The target is the bacterial SsrA-binding protein.

Target sequence: MAKKDNGPLVAATNRKAYHNYHILDTYEAGIELLGSEVKSIRKKEVSLDGAFVRIEGMQAYVFNMHINPYKYNTVTEVEPLRQRRLLLNKKEINKLKGHAEIKGHTIIPLEVYFKNGWAKIKVGLGKGKQLFDKRDAIKKRDLSREMEKDFKNKIKF

Starting nanobody, numbered sequentially along its chain: QVQLVESGGGVVQTGDSLMLSCTVSGHTLSDLNAGWFRQTPRKQREFVAAILSHRDHTIYGNSVKGRFTVSRDNAKNMVYLRMNSLKPEDTAVYFCAVTSLEFFDYFLPRGYDYWGQGTQVTVSS

Predicted complex (target, then binder):
């Protein structure tokens, strides 16, 4: 018998994110899903490998969240990697947007779970851990900052 | 230090094919995610394609999907962009870029740590 409590039913956890990133803060979001996708997630047929969150305008979307097609779906096939809108308020969107604009920072989906019958996703503000030695990391950071400046200036022209 | 050099650009006619190469030095390509961007003088740098280290997952911009193919050869430390059915609107400077980050927004130039200087592709009508 499934245990009776109001705690979340976790469908997926992004363990690689915790290993490879410093998670500076987290937010809980809703997810716009199709009915067949909800069924697949309840069966834990979901993966967060390579997934990230992008802010487009005043909306947040999760990319590369793989949801296996539901086998009893008799309608048009749903793309497993389609982008999905996250449900967050404006204050949260603005904070995520500000963090995503920082070099080396990204918004990473950390967990997918059900809370009181609703699908939720925990998103983290991630700062990538250095994979190169410290001298290369310092030079890489400086070069990237200067290139981004030049890139912006050239684009405006 | 990681360095990228693009090659294979040139002048071609509408409908032709062209293959761009990006030579990566200073780090093992198999540990990197790679992307191709292009830029015209009056527009922001446009995402073209990416190939991720995880399972060689490929992503394409809508304007090139079905016509362009990104690939890589980890033994040669090279990234490729094969461009088929070229159109005048594909005329641009093409840039190769890489990052070691696994979870990043590959549509955005700032997601990438290292860039080449670019190679010009010109498609005549």
């Amino acid at each position: 018998m499934a245990k009776k409590d109001n705690g979340p039913l976790v469908a997926a956890t992004n363990r690689k994110a915790y290993h490879n990133y410093h998670i500076l803060d987290t937010y809980e979001a809703g997810i716009e899903l199709l009915g067949s996708e909800v069924k697949s997630i309840r069966k834990k047929e979901v993966s967060l490998d390579g997934a990230f969150v992008r802010i487009e305008g005043m909306q947040a979307y999760v990319f590369n969240m793989h949801i296996n097609p539901y086998k009893y779906n008799t309608v048009t096939e749903v793309e497993p990697l389609r982008q999905r809108r996250l449900l967050l308020n404006k204050k949260e969107i603005n904070k995520l947007k500000g963090h995503a604009e920082i070099k080396g920072h990204t918004i990473i989906p950390l967990e997918v779970y059900f809370k009181n019958g609703w699908a939720k996703i925990k998103v983290g503000l991630g700062k990538g851990k250095q994979l190169f030695d410290k001298r290369d990391a310092i030079k890489k950071r400086d070069l990237s900052r200067e290139m981004e400046k030049d890139f912006k200036n050239k684009i405006k022209f | 230090q990681v360095q990228l050099v693009e090659s294979g650009g040139g002048v071609v006619q509408t409908g032709d094919s062209l293959m761009l190469s990006c030579t990566v030095s200073g780090h093992t390509l198999s540990d990197l995610n790679a992307g191709w961007f292009r830029q015209t003088p009056r527009k922001q740098r446009e995402f073209v394609a990416a190939i991720l280290s995880h399972r060689d997952h490929t992503i394409y911009g809508n304007s090139v999907k079905g016509r362009f193919t990104v690939s890589r050869d980890n033994a040669k430390n090279m990234v490729y962009l094969r461009m088929n059915s070229l159109k005048p609107e594909d005329t641009a400077v093409y840039f190769c870029a890489v990052t070691s980050l696994e979870f990043f927004d590959y549509f955005l130039p700032r997601g990438y740590d290292y860039w080449g200087q670019g190679t010009q592709v010109t498609v005549s009508s």

All structures and binding effects described here are computed, not measured.

## Mutant 1: L101I+F103G

In CDR3, L101I+F103G scores far below the starting design and leaves no reliable pose. Binder L101 lay against target Y21, while binder F103 filled a broad patch including target K16, Y21, G50 and I108. Isoleucine branches closer to the backbone and glycine removes the ring, but their effects cannot be separated here.

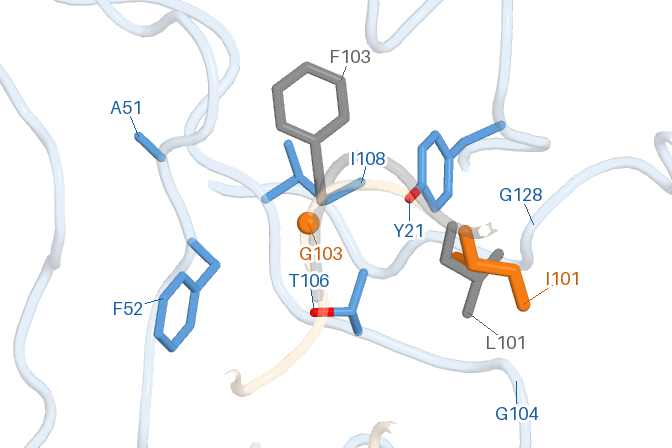
L101I+F103G is laid onto the earlier pose near target Y21, F52 and I108, with old side chains gray, new ones orange and target residues blue. Here and below, any dashes link polar atoms that lie close in one sampled model; the text goes by what most predictions agree on, which may be fewer bonds.

## Mutant 2: Y106D+R110H

With Y106D+R110H, the prediction falls far behind the start and the placement becomes uncertain. Binder Y106 rested on target F52 and hydrogen-bonded to target N64; binder R110 reached the backbone of target A100. Aspartate is probably a poor partner for an aromatic ring, and histidine may be too short to replace arginine.

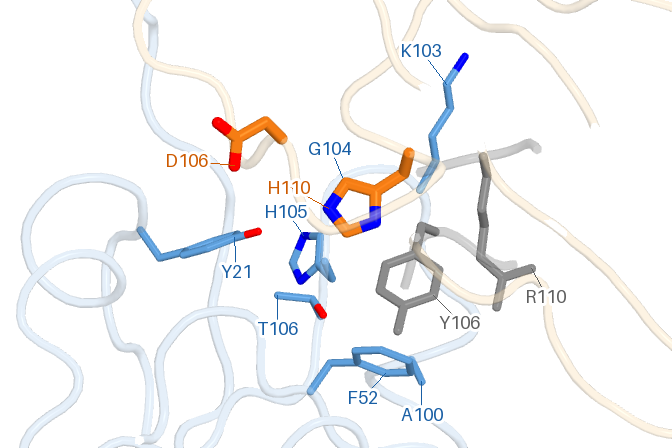
Y106D+R110H is shown with target F52, A100 and T106.

## Mutant 3: P109E+D113S

P109E+D113S scores far below the start, with no convincing pose. Neither CDR3 residue had a steady contact with the target, so lost contacts do not explain the result. Removing proline could loosen the loop.

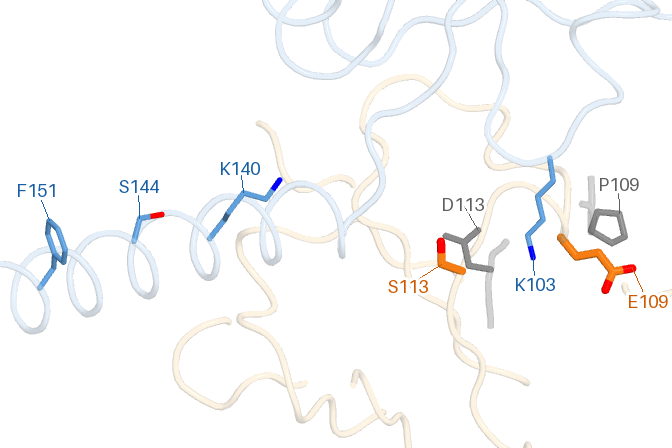
P109E+D113S is shown with target K103, K140 and S144.

## Mutant 4: S100R+F104W

The S100R+F104W mutant comes out far behind and cannot be placed reliably. Binder S100 sat against target F132, and binder F104 only grazed target Y21, F52 and T106. Both replacements are larger and may crowd the CDR3 loop. The starting sequence remains the working design.

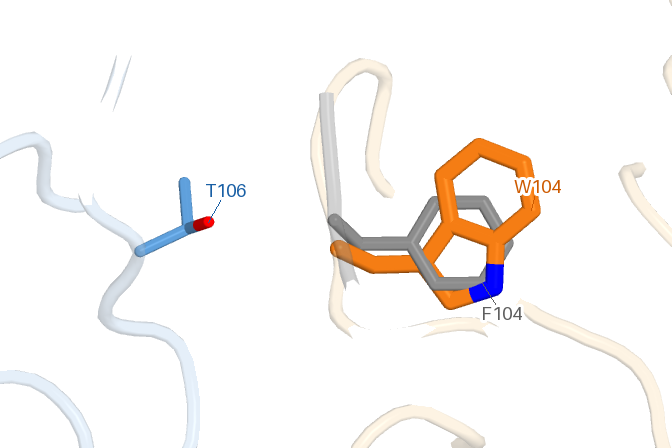
F104W is laid onto the earlier pose beside target T106.

## Mutant 5: Y106L+R110K

Y106L+R110K scores above the start and becomes the working design. Binder L106 still lies on target F52 but gives up the hydrogen bond to target N64. Binder K110 keeps the bond to the target's A100 backbone while losing contact with its E101.

The pose also shifts, bringing binder L52 onto target G50, binder I59 onto target F52 and binder F104 onto target T106. Binder F103 loses its backbone bond to target Y21. The gain may come from this resettling and cannot be assigned to either mutation.

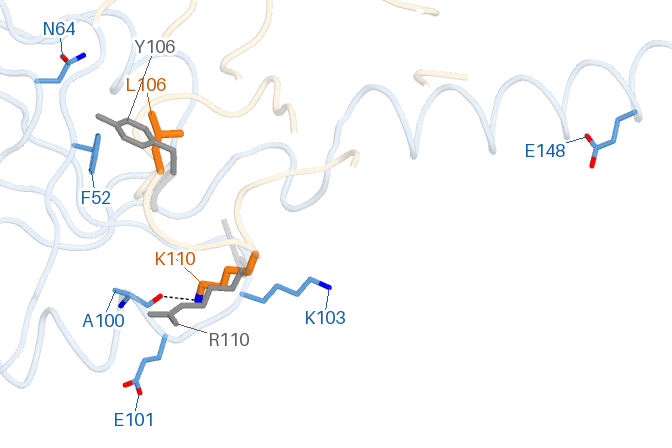
Y106L+R110K is shown with target F52, N64 and A100.

## Mutant 6: H57Y

In CDR2, H57Y scores far below the working design, and no dependable pose emerges. Binder H57 leaned on L81 in a target loop. Tyrosine could in principle do the same, so that contact does not explain the drop; the larger ring may not suit this particular arrangement.

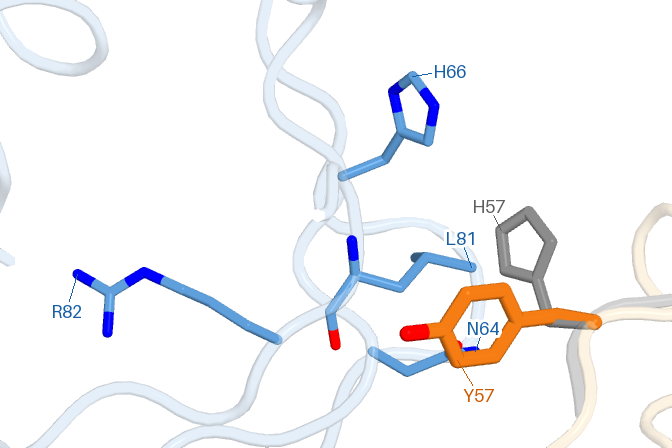
H57Y is laid onto the earlier pose near target N64, H66 and L81.

## Mutant 7: L101V+F107R

The prediction puts L101V+F107R far behind, without a settled pose. Binder L101 only brushed target F132, whereas binder F107 nestled against F52, R54 and F63 on the target's strands. Arginine would remove a ring and put a positive charge beside target R54, making it the likelier cause, though it is not tested alone.

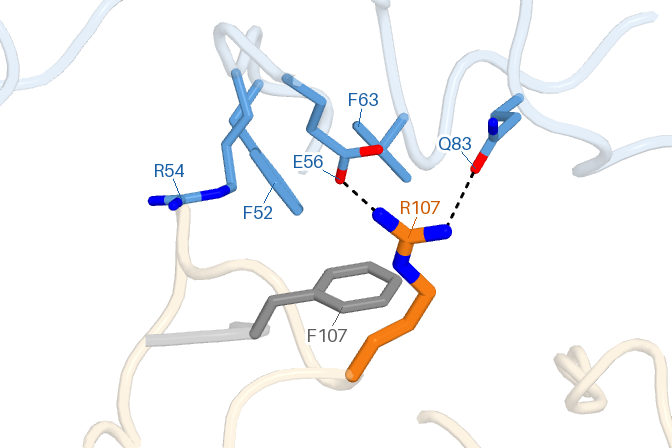
F107R is shown with target F52, R54 and F63.

## Mutant 8: E102W+Y114R

E102W+Y114R also scores far below the working design and yields no trustworthy placement. Binder E102 formed a salt bridge with target K16 and a backbone hydrogen bond to target Y21. Tryptophan cannot keep the charge pairing. Binder Y114 was just within reach of target R135, which might repel a new arginine.

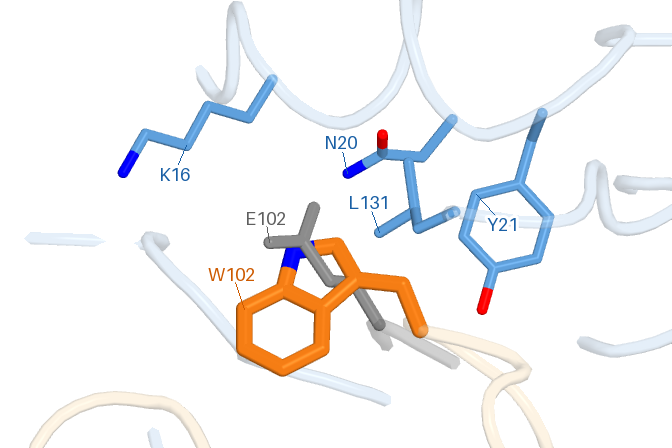
E102W is shown with target K16, Y21 and L131.

## Mutant 9: H57K+D105G

Combining H57K+D105G leaves the design far behind in the prediction, its pose unresolved. Binder H57 touched target L81, while binder D105 lay against target F52 and formed a salt bridge with target R54. Glycine erases that bridge and adds flexibility to CDR3, although the lysine may contribute to the loss too.

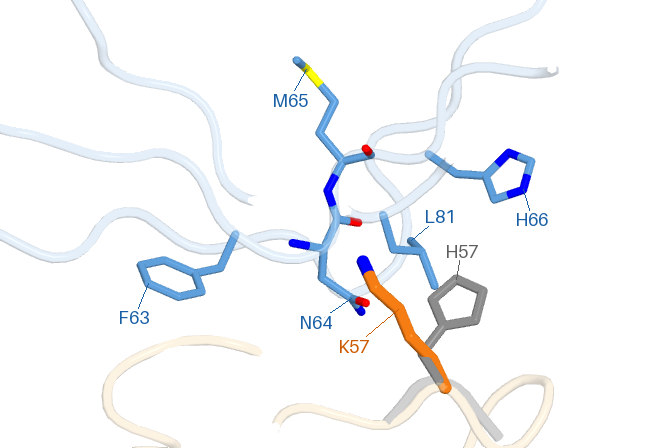
H57K is laid onto the earlier pose near target F63, N64 and L81.

## Mutant 10: F103G

F103G alone comes out ahead in the prediction and is carried forward. The binder's ring had touched target N14, K16, A17, Y21, G50 and I108, yet glycine retains just the backbone hydrogen bond to target T106.

As the pose shifts, binder H54 takes over from binder L52 at target G50, binder R55 meets target H66, and binder F104 settles on target Y21. Removing the ring may let both loops seat better. The same mutation was part of mutant 1, so its value seems to depend on the surrounding sequence.

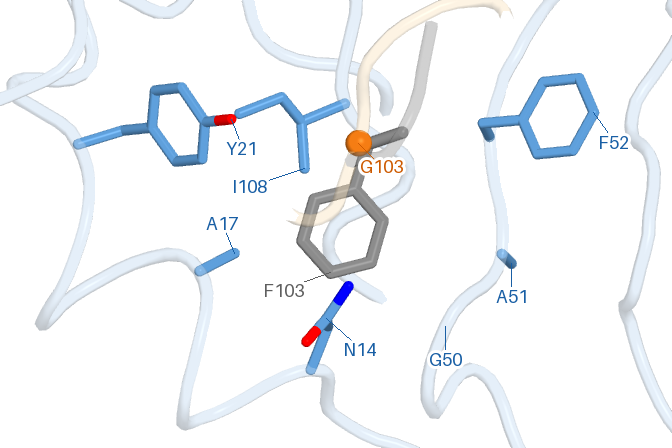
F103G is shown with target N14, A17, Y21 and I108.

## Mutant 11: H54F+E102Q

H54F+E102Q scores far below the new working design, with no reliable pose. Binder H54 lay against target D49 and G50, a loop that may prefer a polar ring to phenylalanine. Binder E102 was bonded through its backbone to target Y21, which glutamine could also manage. The lost negative charge may matter, but the contacts do not settle this.

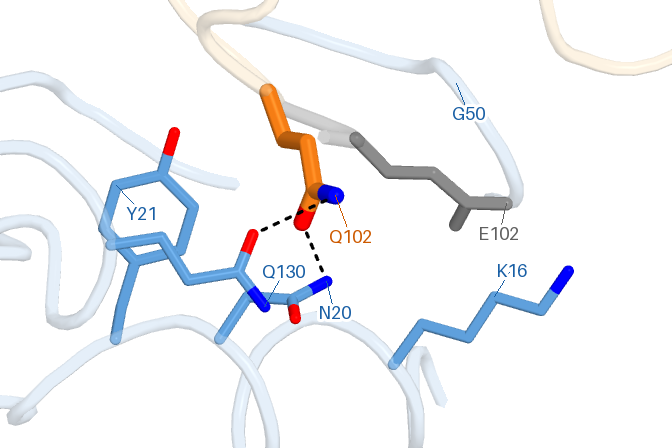
E102Q is shown with target K16, N20 and Y21.

## Mutant 12: H57Y+L106F

H57Y+L106F scores above the working design and replaces it. Binder Y57 keeps histidine's contacts with target N64 and L81 and extends to target F63. Binder F106, like the leucine before it, rests on target F52. In the shifted pose, binder L52 moves from target N64 to target F52, and binder R55 gains hydrogen bonds to target S47 and the D49 backbone.

H57Y alone fell far behind in mutant 6. It now accompanies both F103G and L106F, and either may help accommodate the larger ring.

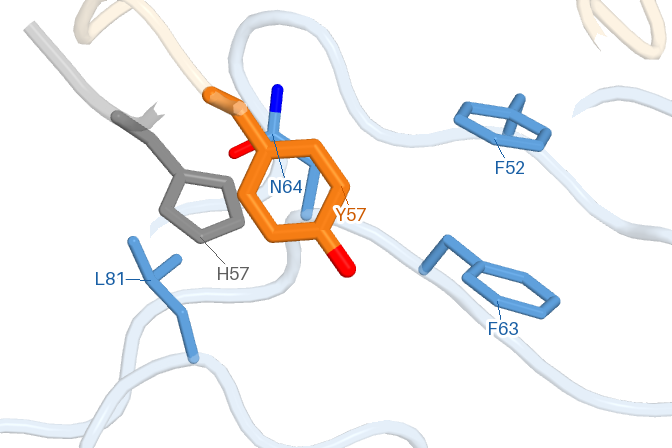
H57Y is shown with target F52, F63, N64 and L81.

## Mutant 13: L52Q+F107L

L52Q+F107L comes out far behind in the prediction. Binder Q52 stays on target F52 and adds hydrogen bonds to target N64 and the G50 backbone. Binder L107, however, touches only target R54, losing phenylalanine's contacts with target F52 and F63. The pose moves, separating binder H54 from target G50 and binder R55 from the backbone of target N64. The new hydrogen bonds apparently do not repay these losses.

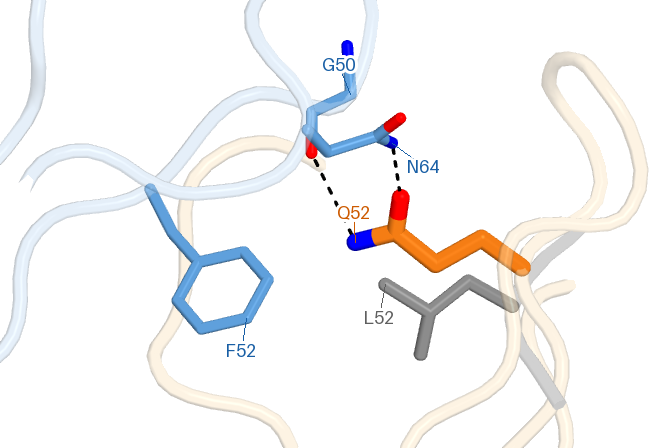
L52Q is shown with target G50, F52 and N64.

## Mutant 14: L101I+D113V

The L101I+D113V mutant scores above the working design and takes its place. Binder position 101 trades its contact with target R135 for a light touch on target Y21 and L131. Binder D113 had only skimmed target R135, while V113 sits against K134 in a target helix, plausibly along the lysine's hydrocarbon stem. Binder F104 leaves target Y21. These modest changes do not show which mutation supplies the gain.

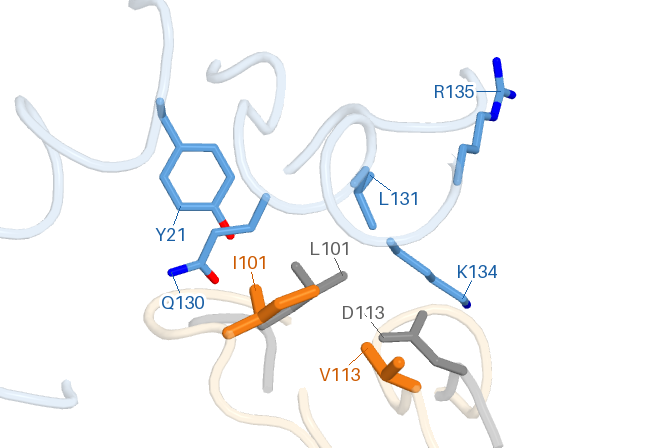
L101I+D113V is shown with target Y21, L131, K134 and R135.

## Mutant 15: R55F+Y114T

R55F+Y114T scores far below the working design and has no convincing pose. Binder R55 hydrogen-bonded to target N64 and the D49 backbone while lying against target H66 and L81. A phenylalanine side chain cannot donate those bonds. Binder Y114 had no steady target contact, so R55F is the likelier cause, though this remains an inference.

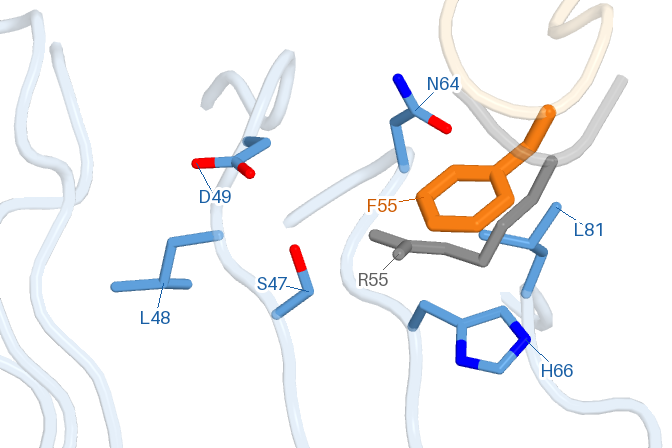
R55F is shown with target D49, N64, H66 and L81.

## What the target asks of a binder

The best design is mutant 14, which has a confidently predicted interface and scores far above the start. It carries H57Y+L101I+F103G+Y106F+R110K+D113V.

Final sequence: QVQLVESGGGVVQTGDSLMLSCTVSGHTLSDLNAGWFRQTPRKQREFVAAILSHRDYTIYGNSVKGRFTVSRDNAKNMVYLRMNSLKPEDTAVYFCAVTSIEGFDFFLPKGYVYWGQGTQVTVSS

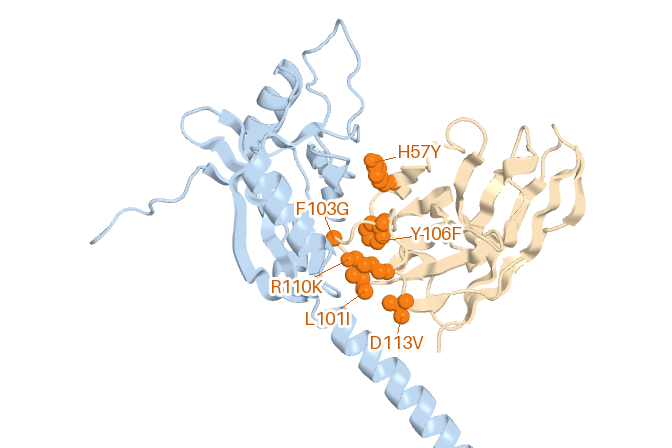
The final complex shows the target in pale blue, the binder in pale orange and side chains that differ from the start as orange spheres.

The predictions favor hydrophobic cover for the target's F52 and F63, supplied by binder L52, Y57, F106 and F107, with a ring at binder position 107. They favor an acid at binder position 105 to pair with target R54. At the target's D49 and N64 loops, the preferred partners are binder H54 and a long hydrogen-bond donor, binder R55.

Around this core, binder E102 bonds through its backbone to target Y21, F104 rests on target T106, K110 reaches the backbone of target A100, and V113 meets target K134. Glycine is favored at binder position 103 once L106 and K110 are in place.

The predictions argue against charge at binder positions 106 and 107, removal of the acids at 102 and 105, and phenylalanine at 54 or 55. These warnings all come from paired mutations, so each is provisional, and even a favored residue may depend on its neighbors.